Researcher: The target is an HPF/RaiA family ribosome-associated protein from an Acidobacteriota bacterium.

Target sequence: MARIHFKREFPADPSLRTAVERSLAQLPEEYSVSISVREGTDDWSVQVVGPVSVVAGRIPVNDQQPEAITRCVGQMIRGLHRS

Starting antibody Fv, with heavy (HC) and light (LC) chains each numbered sequentially: VH: QVQLVQSGAEVKKPGSSVKVSCKASGGSLSDFAIGWVRQAPGQGLEWVGSVLPAFDLTNYARKFQGRVTITADKSSNIAYMELTSLRFEDTAVYYCARDPVKRINPNLVVPSMALDVWGQGTTVTVSS VL: QSALTQPPSASGSPGQSVTISCTGTYNGGDGYNYVSWYQQHAGKVPKLMIFEVDKRASGVPDRFSGSKSGNTASLTVSGLQAEDEADYYCSSIDPTLQEWVFGGGTKLTVL

Backbone model:
Amino acid sequence: MARIHFKREFPADPSLRTAVERSLAQLPEEYSVSISVREGTDDWSVQVVGPVSVVAGRIPVNDQQPEAITRCVGQMIRGLHRS
Amino acid sequence: QVQLVQSGAEVKKPGSSVKVSCKASGGSLSDFAIGWVRQAPGQGLEWVGSVLPAFDLTNYARKFQGRVTITADKSSNIAYMELTSLRFEDTAVYYCARDPVKRINPNLVVPSMALDVWGQGTTVTVSS
Amino acid sequence: QSALTQPPSASGSPGQSVTISCTGTYNGGDGYNYVSWYQQHAGKVPKLMIFEVDKRASGVPDRFSGSKSGNTASLTVSGLQAEDEADYYCSSIDPTLQEWVFGGGTKLTVL
């Protein structure tokens, strides 16, 4: 499974973190995901590191649900394949 | 056209710290990433880390984890790299460089490591 | 092994072609889509030549081309000229470290 890193100021809420981990469980182990809160805002910043590429995304405060992380990462993975 | 201008050369003692600045002009730090690369005398290029200021994302080479801090001040358009606990082997030229990133949409970018604009370099000499 | 491996040197005569390899450790079929190549003349800052495997940076002559096959990227310099004498570095992400890395560099000599 992909490694998931909850970084700077991301909520410690275990149910939220578990929901994120479940929503990303299908990512291969070659991937890692870092999630943090942007400085000066409440937006979430998401970085997906694949075997040979990186994608960065953000989730605005109005969209901060576990399902939004799944959508963001899905769009990010599609971005990696759009060359 | 974007230009990157770095702070001047520094001579430091082992155990001290250095903070190198990288001022961008002709473009905003909100629109690209800044990578930091070093080159010891007679050696190759070595990745130090990066910042993507619009996303508050930083990445550090594992070799420097715990000793390096990379920041960006979007309002002054200056990126910084600070390296602490300096050793003799940290003697190098330190470069900042722009990765223009590929923008998929307002919320998604792909850093490409296409470092297309380089600063002039900052020589850091660590000696006792 | 997690580094990008380049030959330490390469050489050719004016007008010939030289290929410099850059081999990583990741063997996935979709690997190494973001390989860049940099030229560095002695005492100068690096210059981006190739990005995304095979795209030339602005102002780079057509005689510089990039490709990849499996986990090996290649820089080919055709119609070799004296000014092509320089050090060449590849870069990509290391899948194990999950970091951007440079190859060790190749000194290209024009004979």

Modeller: All structures and binding effects here are predictions from computer-built interfaces, not measurements.

Researcher: What do HC L108I and V110I do in CDR-H3?

Modeller: Together they are predicted to improve binding, and both are carried forward. HC I108 gives up target V55 but stays against helix residues Q75 and M76. The longer HC I110 keeps target V55 and reaches L80, plausibly covering more hydrophobic surface between strand and helix.

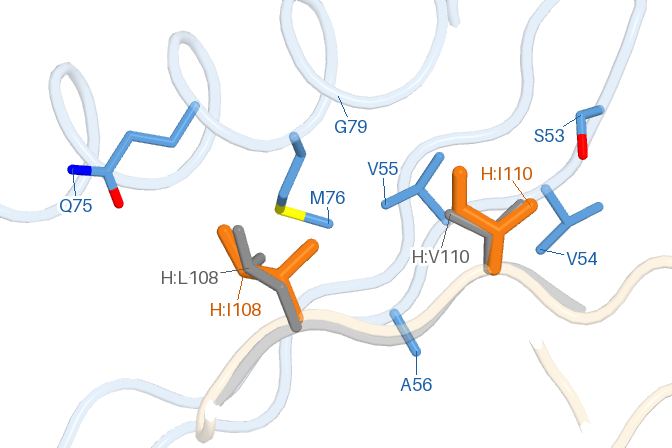
HC L108I and V110I near target V55, Q75 and M76, with old side chains gray, new ones orange and target residues blue. The close-ups each come from a single predicted structure, whose polar contacts are dashed; the text counts only contacts that most of the models share.

Researcher: What about HC I108P?

Modeller: It scores far below the best design so far. Isoleucine rested against target Q75 and M76; with proline, no reliable binding arrangement emerges. Proline's ring may distort the loop, whose neighboring residues hydrogen-bond to a target strand.

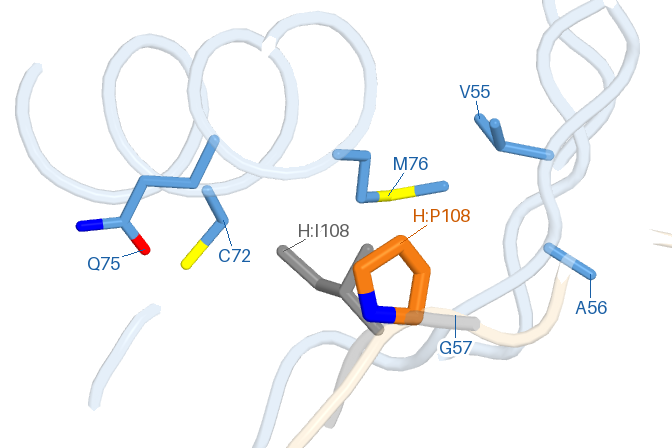
HC I108P near target Q75 and M76.

Researcher: And HC N105Q in CDR-H3 with LC Q98L in CDR-L3?

Modeller: The predicted effect is negative. HC 105 loses a marginal contact with target Q75. LC L98 adds target H5 and S32 to its V49 contact, but leucine's side chain cannot hydrogen-bond, which may suit these polar neighbors poorly.

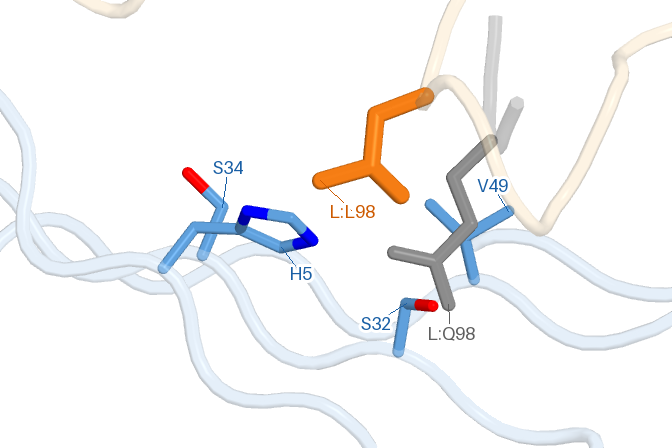
LC Q98L near target H5, S32 and V49, with the old binder overlaid on the new pose.

Researcher: How does HC L57I fare in CDR-H2?

Modeller: It is predicted to bind better and becomes the best design so far. The side chain keeps target Q47 and trades A56 for S45, while HC P111 gains target V55. Branching nearer the backbone may fit this sheet surface better.

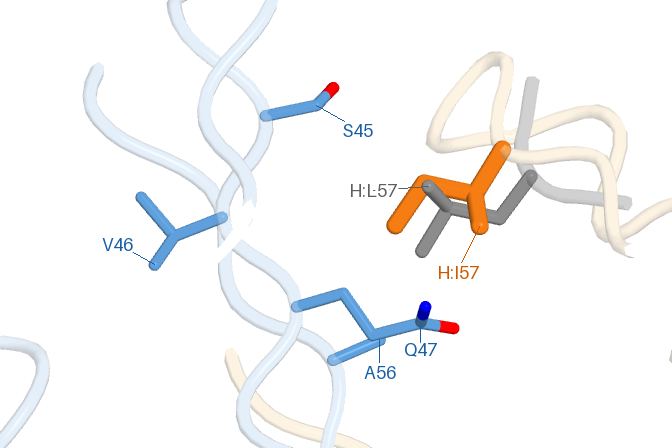
HC L57I near target S45, Q47 and A56.

Researcher: Next, HC S112L in CDR-H3?

Modeller: It is predicted to be harmless but no help, and is not kept. Neither residue holds a lasting contact with the target, so the extra hydrophobic bulk apparently has nothing there to cover.

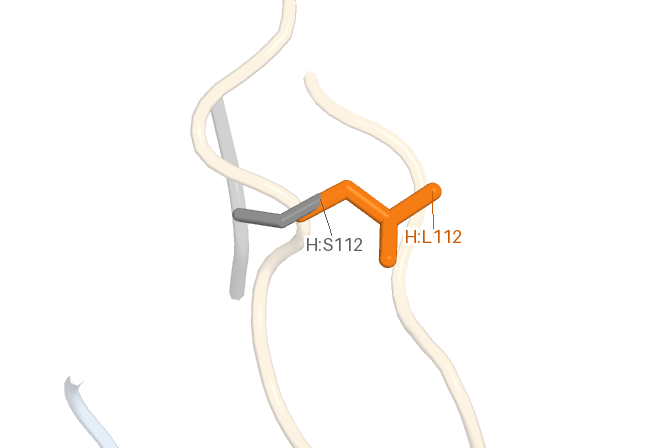
HC S112L, with no target residue close enough to draw.

Researcher: Suppose HC I108P comes with LC P95T in CDR-L3?

Modeller: The pair is predicted to impair binding severely. HC P108 keeps target M76 but loses Q75, and adjacent HC N107 loses its hydrogen bonds to target R58. LC 95 moves from target P51 to V49. Since I108P alone does heavy damage, it is the likely cause.

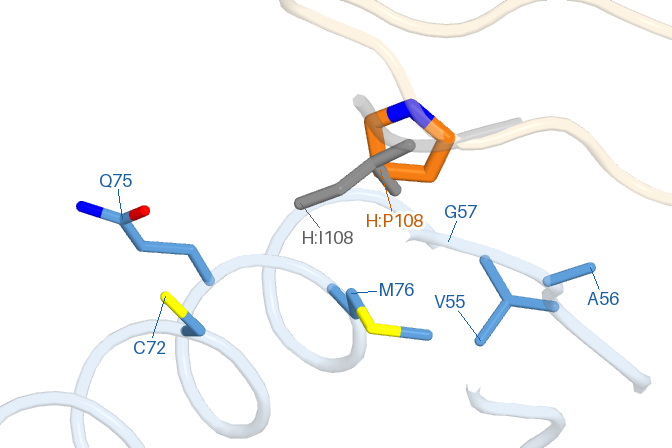
HC I108P near target Q75 and M76.

Researcher: What happens with HC A54I in CDR-H2 plus HC I110P?

Modeller: This design scores far lower, and the binder shifts position. HC 54 retains its backbone hydrogen bond to target R38, but HC P110 only grazes V54, V55 and L80, where isoleucine sat against the latter two. That lost packing may matter most, though the substitutions are not separated.

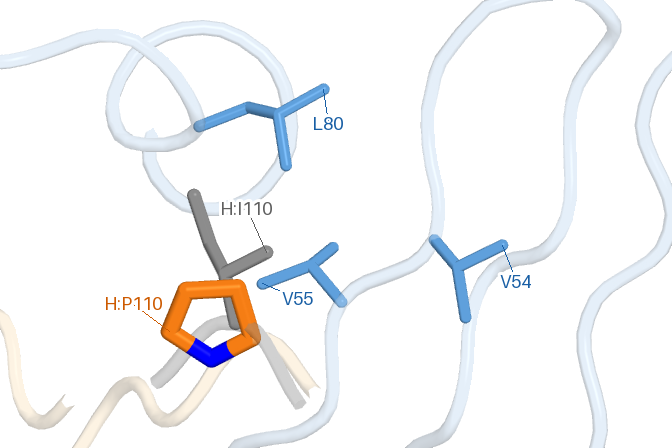
HC I110P near target V54, V55 and L80.

Researcher: And HC A54S with HC I108G?

Modeller: They are predicted to be very harmful. No dependable complex emerges, so the earlier contacts with target R38, Q75 and M76 cannot be followed. Glycine removes the side chain facing the helix and probably loosens the loop, though serine may contribute.

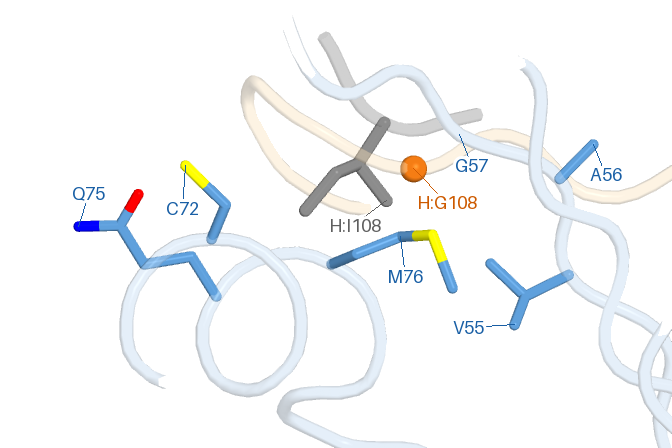
HC I108G near target Q75 and M76.

Researcher: How about HC K102R in CDR-H3 with LC P95T?

Modeller: Predicted binding is essentially unchanged, and neither is kept. Arginine hydrogen-bonds to target S83, where lysine had no regular partner, and threonine preserves the contact with target P51. Meanwhile HC A54 loses its bond to target R38, perhaps offsetting any gain.

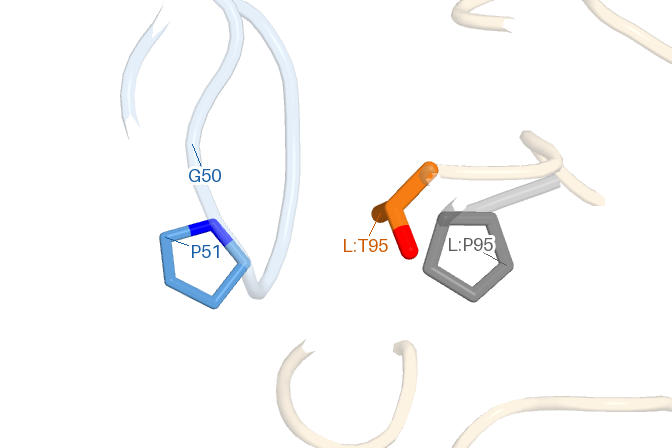
LC P95T near target G50 and P51.

Researcher: What do LC G28T and Y32Q do in CDR-L1?

Modeller: Their predicted effect is neutral, so both are left behind. LC 28 has no consistent target contact either way. LC Q32 brushes target V52, as tyrosine did, and also S83. Such faint contacts probably contribute little.

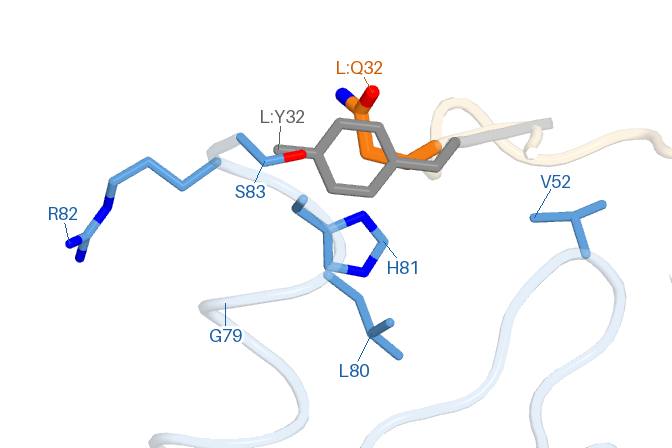
LC Y32Q near target V52 and S83.

Researcher: And HC P111A in CDR-H3 with LC Y32L?

Modeller: They are predicted to be helpful, and both join the best design so far. HC P111 lay against target V54 and V55; alanine has the backbone NH that proline lacks, and forms a backbone hydrogen bond with V54. LC L32 still only skims target V52, but LC Y34 gains V52 and L80, hydrogen-bonding to the latter's backbone. The extended strand pairing is an attractive explanation, although either substitution could contribute.

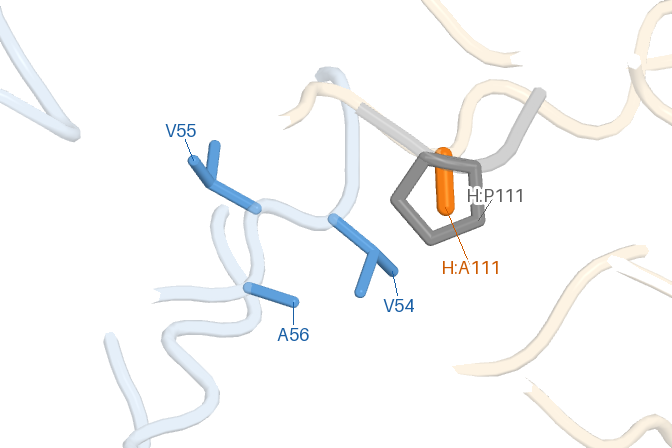
HC P111A near target V54 and V55.

Researcher: What about HC L52W in CDR-H2 with LC Y26S in CDR-L1?

Modeller: The design is predicted to bind worse. Tryptophan presses on target A56, which leucine scarcely reached, but serine gives up tyrosine's contacts with target P51 and V52. LC Y34 also loses its bond to target L80. Uncovering that nonpolar turn may outweigh the gain.

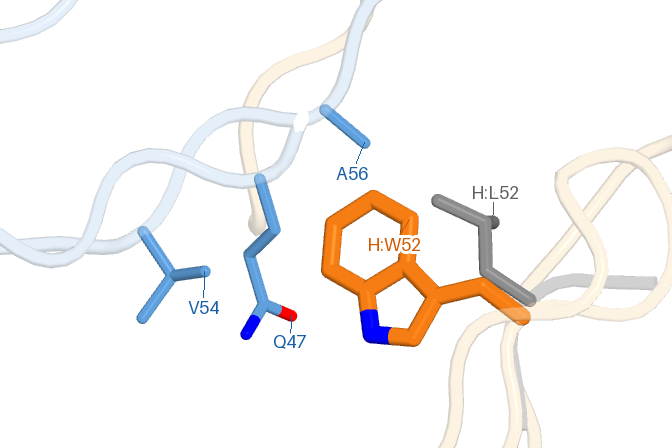
HC L52W near target Q47, V54 and A56.

Researcher: Next, HC N105Q with HC N107E?

Modeller: They score level with the best design so far and are not adopted. HC 105 again drops its faint contact with target Q75. HC E107 keeps the backbone pairing with target R58 and replaces a side-chain hydrogen bond with a salt bridge. The cost of taking charged groups out of water may cancel that attraction.

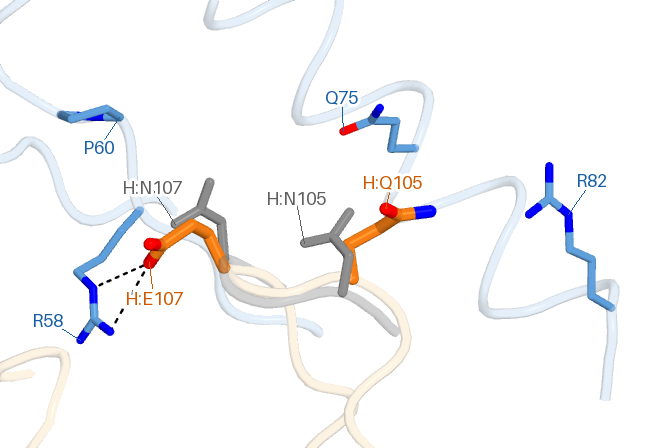
HC N107E and N105Q near target R58 and Q75.

Researcher: And HC A111R alone?

Modeller: It is predicted to impair binding. Arginine keeps the backbone bond to target V54 and adds a hydrogen bond to Q47, but the binder shifts, and LC Y26 leaves target P51 and V52. The site seems to accommodate a small residue better.

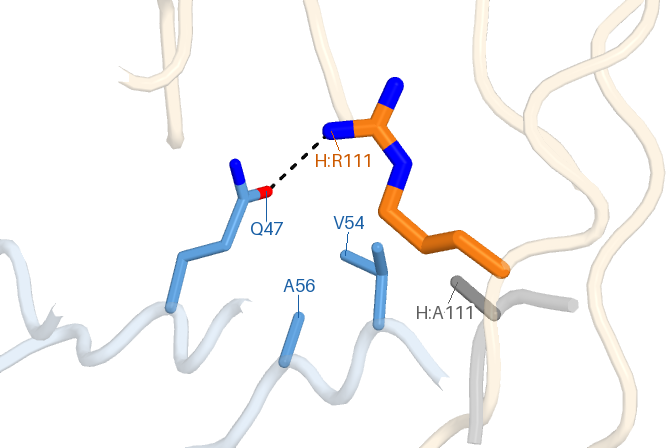
HC A111R near target Q47 and V54.

Researcher: How do HC I108H and, in CDR-L1, LC D30R fare?

Modeller: The predicted effect is strongly negative. Histidine keeps target M76 but loses Q75, and LC 30 abandons target V52 and H81 for E30. LC Y26 also loses target P51 and V52. A polar ring may fit the helix poorly, and the charge reversal may displace CDR-L1.

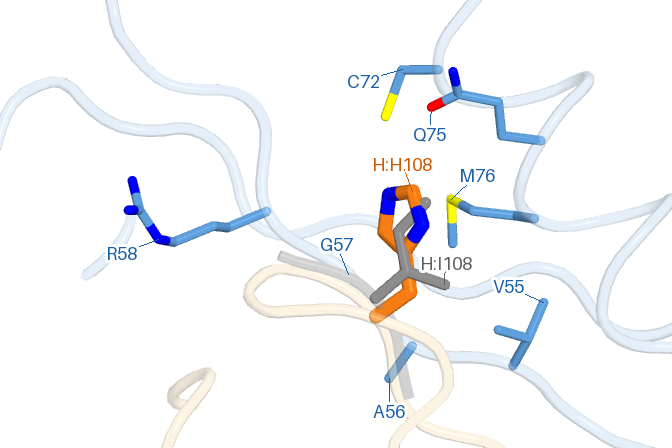
HC I108H near target Q75 and M76.

Researcher: What of HC L52R and F55G, both in CDR-H2?

Modeller: They score far below the best design so far. Arginine reaches target Q47 and A56, but glycine forfeits phenylalanine's contacts with A56, G57 and R58, and its backbone bonds to R38 instead of S45. The binder moves, and even a new salt bridge from HC D56 to target R38 apparently cannot replace the ring.

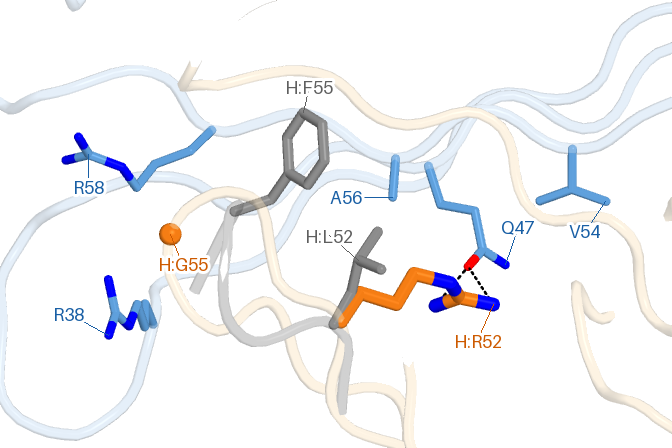
HC F55G and L52R near target R38, Q47, A56 and R58, with the old binder overlaid on the new pose.

Researcher: And HC K102L with LC Y26V?

Modeller: That design is predicted to bind far worse. HC 102 has no persistent target contact before or after. Valine loses tyrosine's hold on target P51 and V52, and LC I93 also leaves P51. This echoes the serine design, though K102L could act indirectly.

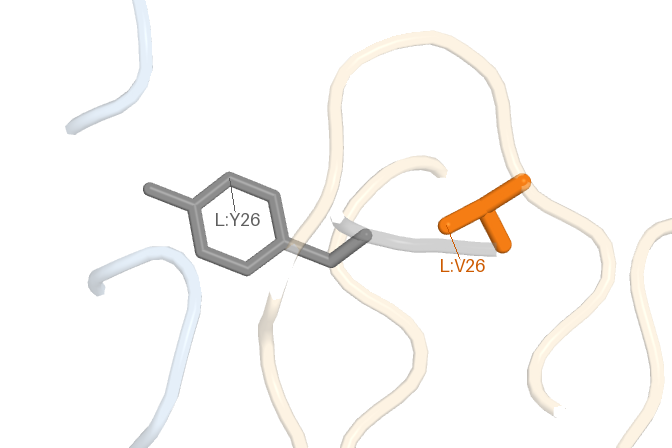
LC Y26V, with the old binder overlaid on the new pose and no target residue close enough to draw.

Researcher: Which design is best overall?

Modeller: The one carrying HC L57I, L108I, V110I and P111A with LC Y32L. It is predicted to bind far better than the start, with a confidently modelled interface.

Its sequence is: VH: QVQLVQSGAEVKKPGSSVKVSCKASGGSLSDFAIGWVRQAPGQGLEWVGSVLPAFDITNYARKFQGRVTITADKSSNIAYMELTSLRFEDTAVYYCARDPVKRINPNIVIASMALDVWGQGTTVTVSS VL: QSALTQPPSASGSPGQSVTISCTGTYNGGDGLNYVSWYQQHAGKVPKLMIFEVDKRASGVPDRFSGSKSGNTASLTVSGLQAEDEADYYCSSIDPTLQEWVFGGGTKLTVL

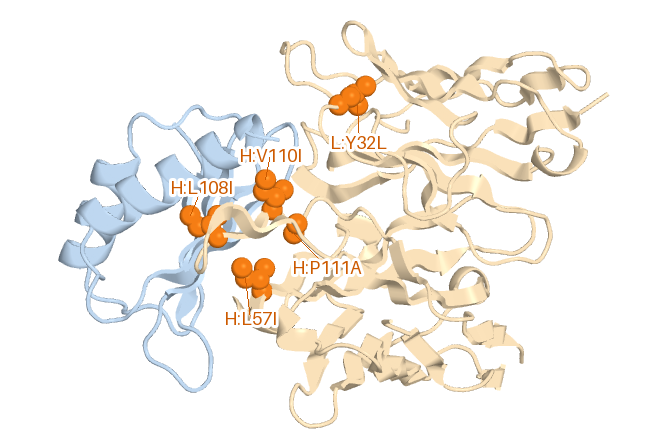
The final complex, with target pale blue, binder pale orange and substituted side chains as orange spheres.

Researcher: What does this target want from a binder?

Modeller: The predictions favor backbone pairing along its strand, with HC 107, 109 and 111 bonding to target R58, A56 and V54. HC 111 does best small, with a free NH. Between these, isoleucines at HC 108 and 110 meet target Q75 and M76, and V55 and L80, while HC I57 lies against target S45 and Q47.

The favored designs also keep aromatic rings: HC F55 over target A56 to R58, LC Y26 on target P51 and V52, and LC Y34 by target L80. LC Q98 stays polar beside target S32.

They argue against proline at HC 108 and arginine at HC 111. On evidence from paired substitutions only, they also disfavor glycine or histidine at HC 108, proline at HC 110, and shrinking HC F55 or LC Y26. An extra hydrogen bond or salt bridge appears to offer little if the surrounding packing is lost.